Student: A histidine on a helix stands out in this site, beside loops and a short strand. What is the target, and what is meant to bind it?

The target sequence is: MTLSRPTRRVAGILGGMGPEATILLQQRLLQTVAARDDADHLPLLIDMNPHVPSRIAHLIEGGGANPGPTLAEMAGRLVGAGATALAMPCNTAHHYAPFITEASAVPLLNMVDLSLDVAARHLLRGSKVGILASPAVKLAGVFDAPLNVTGLSALWPKNTNRMLDAIKMVKATGPVPEAREILSKAAEDLCRNGADLLIVACSEFSLMAGDLNASVPIIDTVDVLAAAIHDHIKNEAS

The starting binder is: DVQLQASGGGSVQAGGSLRLSCVASQNIFTKSNVGWYRQVPGSQRERVALIGSKGTEYAGSVEGRFTISRDNAKNSIYLQMNNLKPEDSAVYYCRAFYRRYYWGQGTQVTVSS

Backbone model:
């Protein structure tokens, strides 16, 4: 047992992937605290870096620059500035998590792993989770290991082109009614096909997931990450 | 804002029965995975029973003695506790999970030998 303790816990956020997801995480963090004064809020260090190489260009399309070294540099800056844990509000980017964890003396709060842990605590063994995400998240394989560890199986949206359409709409014009309807239909289809819980695993979908009305529980990877950051800073770990 | 109210605790001699109730302020249980937890002072909360859309699960220490059930018309879930033992003494909490955790405030169960 070490007697060394930090005087303050601070979360370091690897942001900019995209910037809207980083802002959303901050908004969700505000919601975790019933604050009476500014000092009740959670201290954060944020590296808002929209120049992280495209995860899609490198992982899916091929030929793009590897985001991993940039993520390692961001982790180094955040830890050097006093971060006691790291967080990254981008599901696809967790494909590169080893670059961060190998470069960092503090833990990475992995939103993908944490979300499957939450799901498993509330589901019967052998349950199915419906994952509302872009096709890139499935192709990145970031859910494969935590699905295997938890004994859960995944259902994915069948109409991948419609999911991409919804993402493009949100990026261009925000969560317009057509984008909301696409997400709602995908959620309904996943439930019809046997999903016992839905996971929202795409930041564009997170912006409009509050409107979903499903017959099964819904978790959002951004909300799970916000809760984990809150727990880390408030020393809620046992 | 959803509130859960747990009730039905009390004192009972070993071998006795109690029925816990948990009432939600809104219709949440039809969409929720729901469970009962218990806690002895100084210990972590222990999951006792879980009810989902496809069935139930129980902790090994209570299987065969406790039954979780749900009455959607009354916005309620229940824990029927039979053949109670002194080691079942604890504060019992109901919990629902839909988009986040909803906890009841707890009800004390005391089983005397």
């Amino acid at each position: 047992m070490t007697l060394s303790r930090p005087t303050r816990r601070v979360a370091g956020i690897l942001g900019g992937m995209g910037p809207e997801a980083t802002i959303l995480l901050q908004q969700r963090l505000l919601q975790t605290v019933a604050a009476r004064d500014d000092a009740d809020h959670l201290p954060l260090l944020i590296d808002m870096n929209p120049h992280v190489p495209s995860r899609i260009a490198h992982l899916i399309e091929g030929g793009g620059a590897n985001p991993g070294p940039t993520l390692a540099e961001m982790a180094g800056r955040l830890v050097g500035a006093g971060a006691t844990a790291l967080a990254m509000p981008c599901n696809t980017a967790h494909h590169y998590a080893p670059f961060i964890t190998e470069a960092s003396a503090v833990p990475l709060l992995n939103m993908v792993d944490l979300s499957l842990d939450v799901a498993a605590r509330h589901l019967l063994r052998g349950s199915k989770v419906g994952i509302l995400a872009s096709p890139a998240v499935k192709l990145a394989g970031v859910f494969d290991a935590p699905l295997n560890v938890t004994g859960l199986s995944a259902l994915w949206p069948k109409n991948t082109n419609r999911m991409l359409d919804a993402i493009k709409m949100v990026k261009a014009t925000g969560p317009v009614p057509e984008a909301r309807e696409i997400l709602s239909k995908a959620a309904e289809d996943l439930c019809r096909n046997g999903a016992d819980l839905l996971i929202v695993a795409c930041s564009e979908f997170s912006l409009m997931a509050g409107d979903l009305n499903a017959s099964v529980p819904i978790i959002d990877t951004v909300d799970v990450l916000a809760a984990a950051i809150h727990d880390h800073i408030k020393n809620e770990a046992s | 804002d959803v509130q859960l109210q747990a009730s039905g605790g009390g004192s009972v001699q070993a071998g006795g029965s109690l029925r816990l109730s948990c009432v939600a302020s809104q219709n949440i249980f039809t969409k929720s995975n729901v469970g009962w937890y218990r806690q002895v002072p100084g210990s972590q909360r222990e999951r006792v029973a879980l009810i989902g859309s496809k069935g139930t699960e129980y902790a090994g220490s209570v299987e065969g003695r406790f039954t979780i059930s749900r009455d959607n018309a009354k916005n309620s879930i229940y824990l029927q506790m039979n053949n109670l033992k002194p080691e079942d003494s604890a504060v019992y909490y109901c919990r629902a999970f839909y988009r986040r955790y909803y906890w009841g405030q707890g009800t004390q169960v005391t089983v005397s030998s």

Tutor: The target is an aspartate/glutamate racemase family protein from Phaeobacter inhibens, and the binder is a nanobody. Every structure and outcome here is computed, and would need experiments to confirm it. Numbering runs sequentially along each chain, without an antibody scheme, so anything above 113 belongs to the target.

That histidine is H122, surrounded by the binder's N33 in CDR1 and R95, F97 and Y101 in CDR3. CDR3 also pairs with the target's strand at I218, while CDR2 faces L124 and D196. Each trial is compared with the incumbent, the best design so far.

Student: Is this binder improved by K54R, in CDR2?

Tutor: It appears not; predicted binding is about the same, so the starting design stays. Lysine lies against the target's D196 and forms a salt bridge with it. Arginine keeps the charge and the bridge, and its added contact with S127 brings no evident benefit.

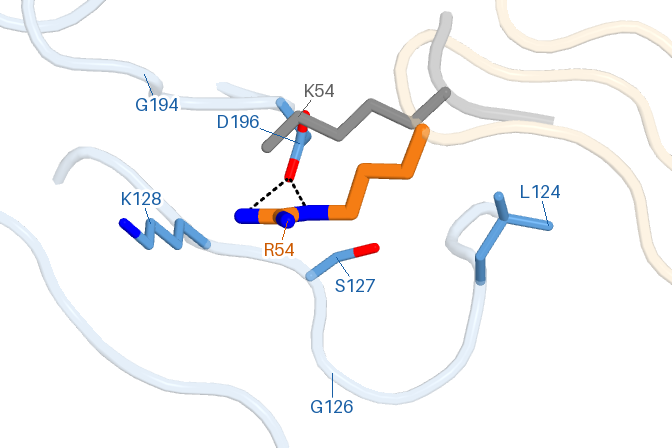
K54R near the target's S127 and D196, with the old side chain gray, the new one orange and target residues blue. These views use one predicted model apiece and draw its polar contacts as dashes; a bond that most other predictions lack is treated as absent in the text.

Student: Should a variant with V34S, S53K and K54R bind worse than the incumbent?

Tutor: No, it is predicted to bind better, and all three replacements carry forward. In CDR2, S53 only grazes the target's D196, whereas K53 hydrogen-bonds to S215. R54 keeps the salt bridge, and the binder's E57 gains packing against R125. Position 34, in CDR1, has no lasting contact either way. The new bond may help, but this trial cannot divide the credit.

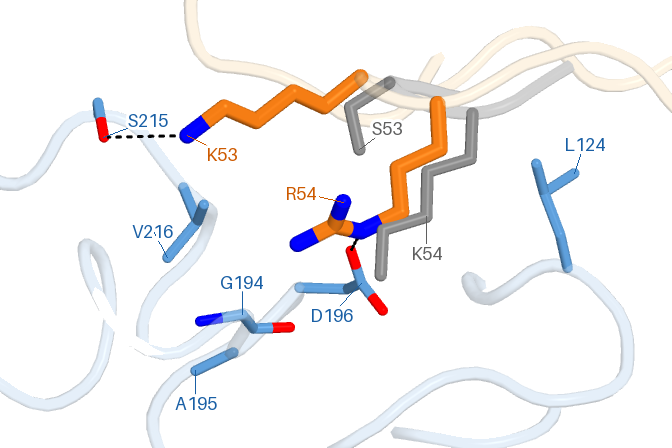
S53K and K54R near the target's D196 and S215.

Student: Does N33D weaken the interaction with the target?

Tutor: Yes, the predicted interaction is far weaker. Asparagine hydrogen-bonds to the backbone of the target's H122 and rests against H122 and P217. The variant has no reliable placement to inspect. Aspartate cannot donate a side-chain hydrogen bond and brings negative charge near D196, either of which could explain the loss.

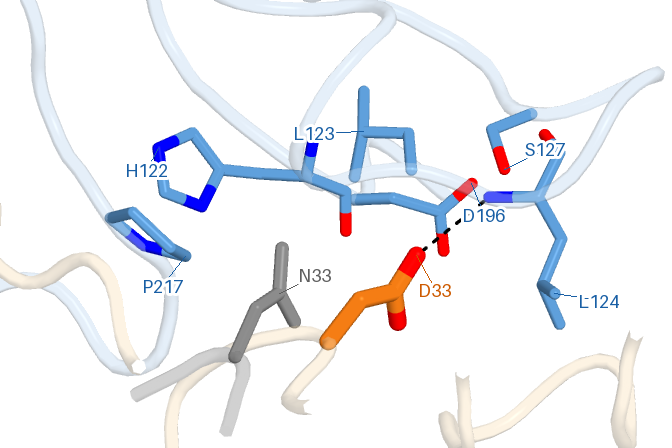
N33D among the target's H122, D196 and P217.

Student: Do K31L, E57Y and Y101H together leave binding intact?

Tutor: No, they severely impair predicted binding. In the incumbent, K31 touches the target's S215, E57 in CDR2 lies against L124 and forms a salt bridge with R125, and Y101 hydrogen-bonds to R121 and H122. The variant alters all three CDRs and cannot be positioned with confidence, so no single replacement can take the blame.

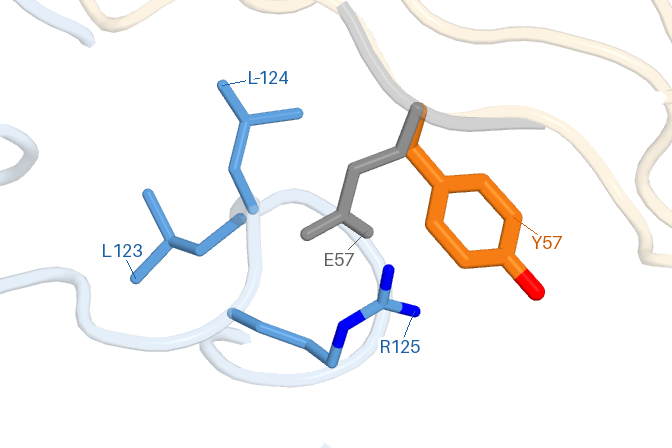
E57Y overlaid on the incumbent's pose, beside the target's L124 and R125.

Student: Would K31Y alone bind more weakly than the incumbent, or more strongly?

Tutor: Much more weakly, according to the prediction. The CDR1 lysine sits against the target's loop at S215, and with tyrosine no convincing complex emerges. A flexible, positive side chain may suit this polar loop better than a bulky ring, though that modest contact hardly explains so large a loss.

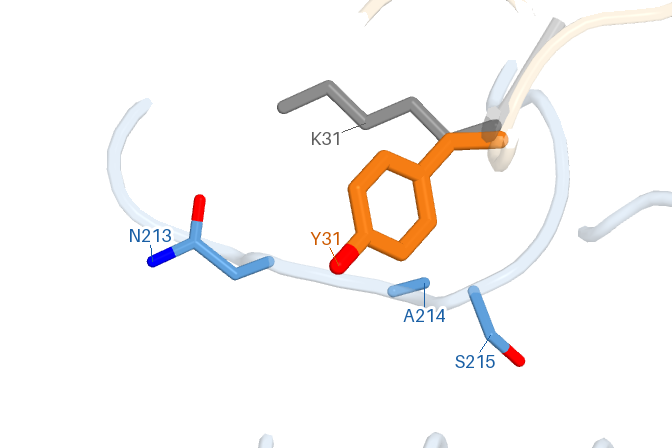
K31Y beside the target's N213, A214 and S215.

Student: Does R54I reduce binding to the target?

Tutor: Yes, it sharply reduces computed binding. Isoleucine cannot replace arginine's salt bridge to the target's D196, and the variant's position is uncertain. Since lysine and arginine perform alike here, a long, positively charged side chain seems to be what matters.

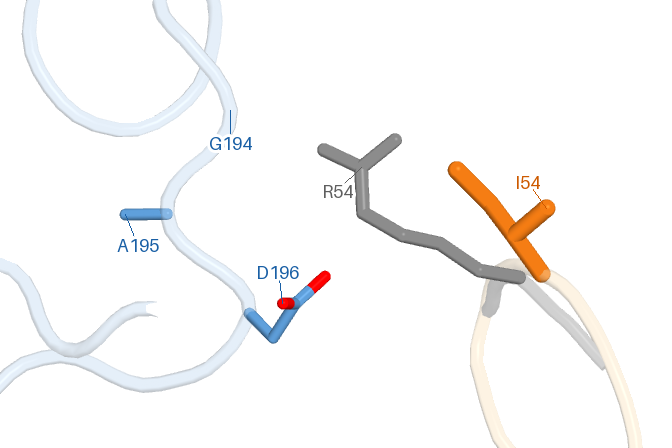
R54I overlaid on the incumbent's pose, near the target's G194, A195 and D196.

Student: Is the binder improved by G52I?

Tutor: It appears so, by a large predicted margin, and this becomes the incumbent. Glycine at this CDR2 position makes no steady contact, while isoleucine nestles against the target's L124 and D196. It probably fills an empty space and buries the leucine's hydrophobic surface, outweighing the loss of packing between the binder's E57 and R125.

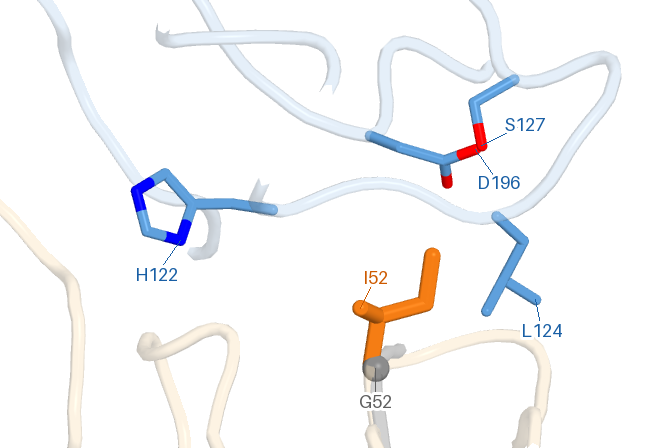
G52I with the target's H122, L124, S127 and D196.

Student: In deciding what to keep, should we expect K53S to bind worse than the incumbent?

Tutor: Yes, it is predicted to be worse, so K53 stays. Restoring serine trades the hydrogen bond to the target's S215 for a glancing contact with D196. This isolates one of the three earlier replacements and suggests that lysine contributes, perhaps through its reach or its charge.

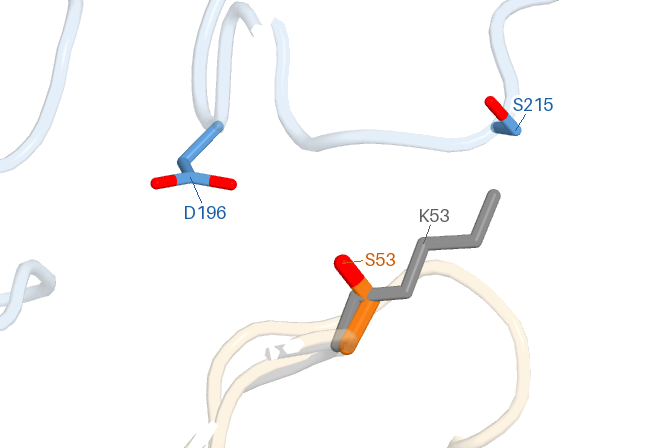
K53S with the target's D196 and S215.

Student: Does Y101P, in CDR3, weaken the interaction?

Tutor: No, the modelled interaction tightens, and P101 is kept. Tyrosine touches and hydrogen-bonds to the target's H122, whereas proline has no persistent contact. The binder's R95, however, now settles against that histidine. Proline may make room for it or stiffen the loop, but the contacts alone do not explain the gain.

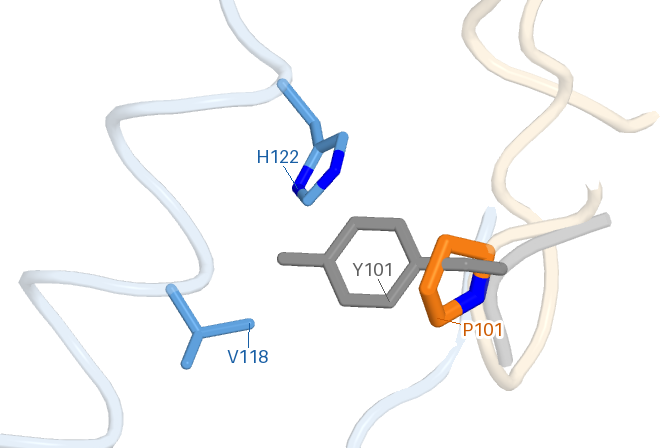
Y101P near the target's V118 and H122.

Student: Does G55S leave binding intact?

Tutor: No, it greatly impairs predicted binding. Both residues merely brush the target's L124 from CDR2, but their neighbours shift. The binder's N33 loses packing against H122, L50 against L123, and I52 against D196. I52 picks up L123, and K53 gains a hydrogen bond to the A195 backbone and a salt bridge to D196, apparently without compensating. Glycine may permit a loop shape that serine disturbs.

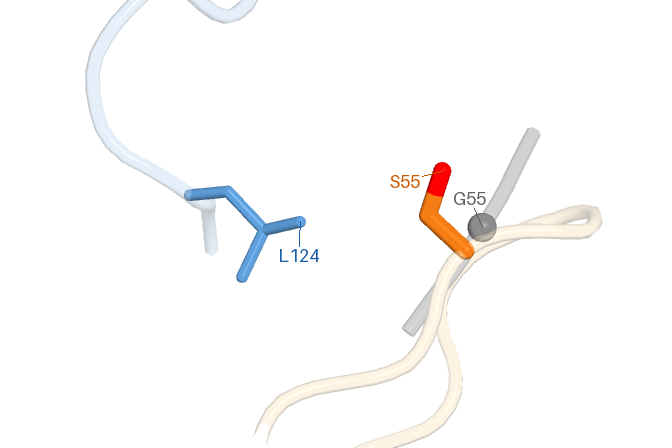
G55S beside the target's L124.

Student: Would R54L bind more weakly than the incumbent, or more strongly?

Tutor: Far more weakly, the prediction says. By now arginine lies against the target's L124 and D196, hydrogen-bonds to S127 and retains its salt bridge. Leucine yields no dependable arrangement. As with isoleucine, hydrophobic bulk seems a poor substitute for those polar bonds.

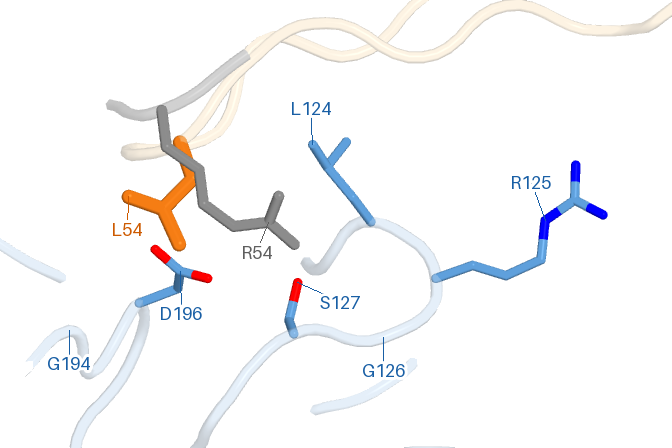
R54L overlaid on the incumbent's pose, near the target's L124, S127 and D196.

Student: Does I52F reduce binding?

Tutor: Yes, expected binding falls steeply. Isoleucine fits against the target's L124 and D196, while the phenylalanine variant finds no clear placement. With glycine and phenylalanine both far behind, the space probably suits a medium-sized aliphatic group and cannot accommodate a rigid ring.

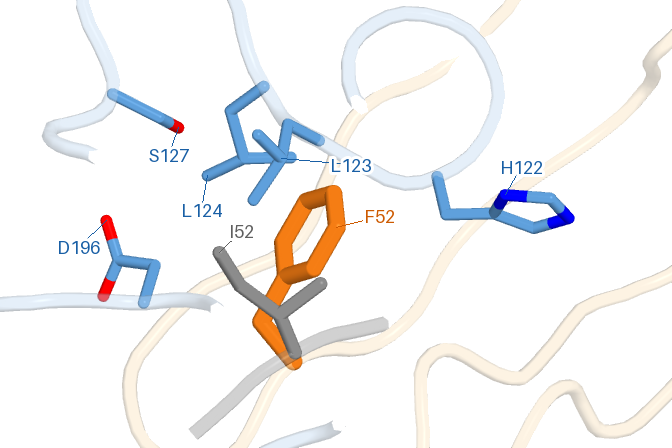
I52F overlaid on the incumbent's pose, among the target's H122, L124 and D196.

Student: Is the binder improved by combining N33K, R95H and F97L?

Tutor: It appears not; predicted binding becomes much worse. K33 keeps the hydrogen bond to the target's H122 backbone, but loses asparagine's packing on that residue and its bond to the D196 backbone. H95 contacts H122 much as arginine does. L97 still touches H122 and I219, but lacks phenylalanine's reach to V118 and P217. The whole binder also sits differently, so the cause cannot be assigned to one replacement.

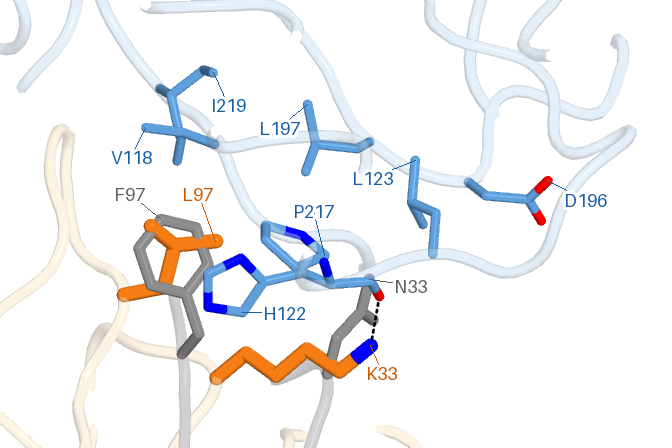
N33K and F97L around the target's V118, H122, P217 and I219.

Student: Should the Y98P variant bind worse than the incumbent?

Tutor: Yes, it is expected to be far worse. Y98, in CDR3, hydrogen-bonds to the target's A214 backbone, lies along V216, P217 and I218, and pairs backbone to backbone with I218. Proline has neither the aromatic ring nor a backbone NH, so it plausibly disrupts both packing and pairing, although the variant gives no trustworthy structure to check.

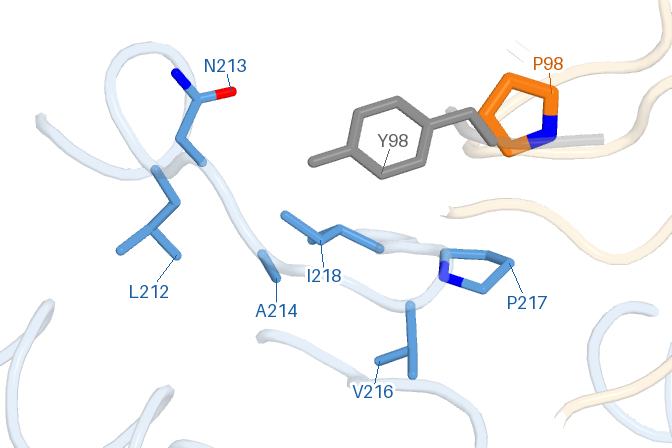
Y98P overlaid on the incumbent's pose, along the target's A214, V216, P217 and I218.

Student: Does R99E weaken the interaction?

Tutor: Yes, drastically, in the prediction. This CDR3 arginine rests on the target's G210 and hydrogen-bonds to the backbone of A209 and L212, where a helix ends. Carbonyl oxygens at such a spot favor a positive hydrogen-bond donor. Glutamate would probably repel them, and its variant has no well-defined binding position.

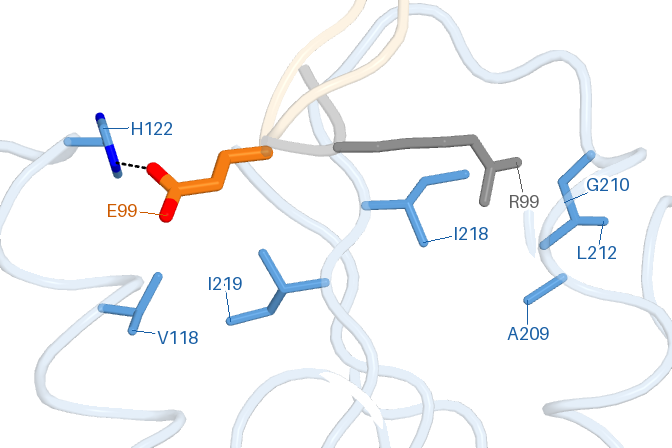
R99E near the target's A209, G210 and L212.

Student: Does Y98L leave binding intact?

Tutor: No, computed binding is badly impaired. No reliable complex results, even though leucine, unlike proline, could keep the backbone pairing with the target's I218. That points to the tyrosine side chain itself, whose ring can cover V216 and P217 while its hydroxyl reaches A214.

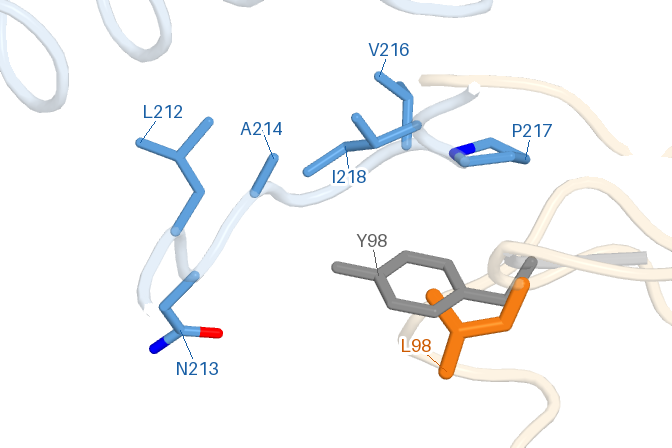
Y98L beside the target's A214, V216, P217 and I218.

Student: Would N33S bind more weakly than the incumbent, or more strongly?

Tutor: More strongly, by prediction, and it is kept. Serine preserves the packing and backbone hydrogen bond with the target's H122, while giving up asparagine's contacts with D196 and P217. Those losses do not explain a gain. A small, neutral donor may simply fit better, which agrees with the poor results for aspartate and lysine, though lysine appears only in combination.

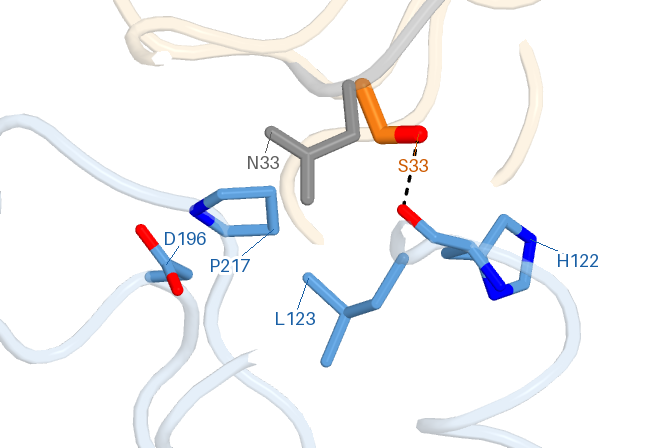
N33S with the target's H122, D196 and P217.

Student: Which design is best overall?

Tutor: The one carrying N33S, V34S, G52I, S53K, K54R and Y101P. It is predicted to bind far better than the start, with a confidently modelled interface.

Its sequence is: DVQLQASGGGSVQAGGSLRLSCVASQNIFTKSSSGWYRQVPGSQRERVALIIKRGTEYAGSVEGRFTISRDNAKNSIYLQMNNLKPEDSAVYYCRAFYRRPYWGQGTQVTVSS

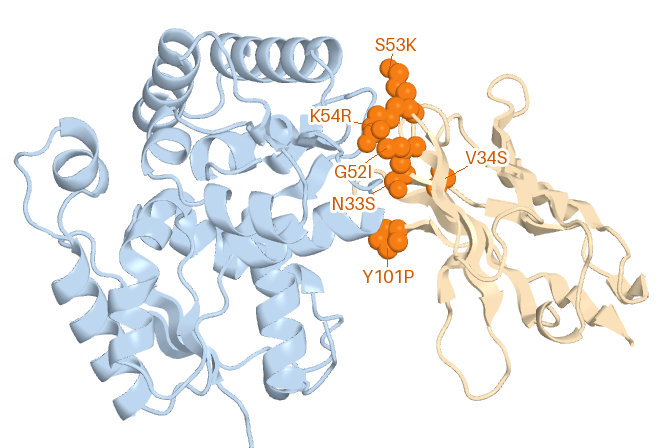
The final complex, with the target pale blue, the binder pale orange and side chains that differ from the start as orange spheres.

Student: What does this target want from a binder?

Tutor: Around the target's H122, the predictions favor a small, neutral hydrogen-bond donor at binder position 33, alongside R95 and F97. In CDR2 they favor isoleucine at 52 against L124, a long positive side chain at 54 for D196, and glycine at 55. In CDR3 they favor tyrosine at 98 along the stretch from A214 to I218, and arginine at 99 for the backbone at the helix end. Lysine at 53 and proline at 101 also help, though neither holds a steady contact in the final complex.

They argue against acidic residues at 33 or 99, aromatic rings in place of K31 or I52, aliphatic residues at 54, and leucine or proline at 98. Overall, they favor closely fitted packing, bordered by donors for the target's exposed backbone and positive charge for its aspartate.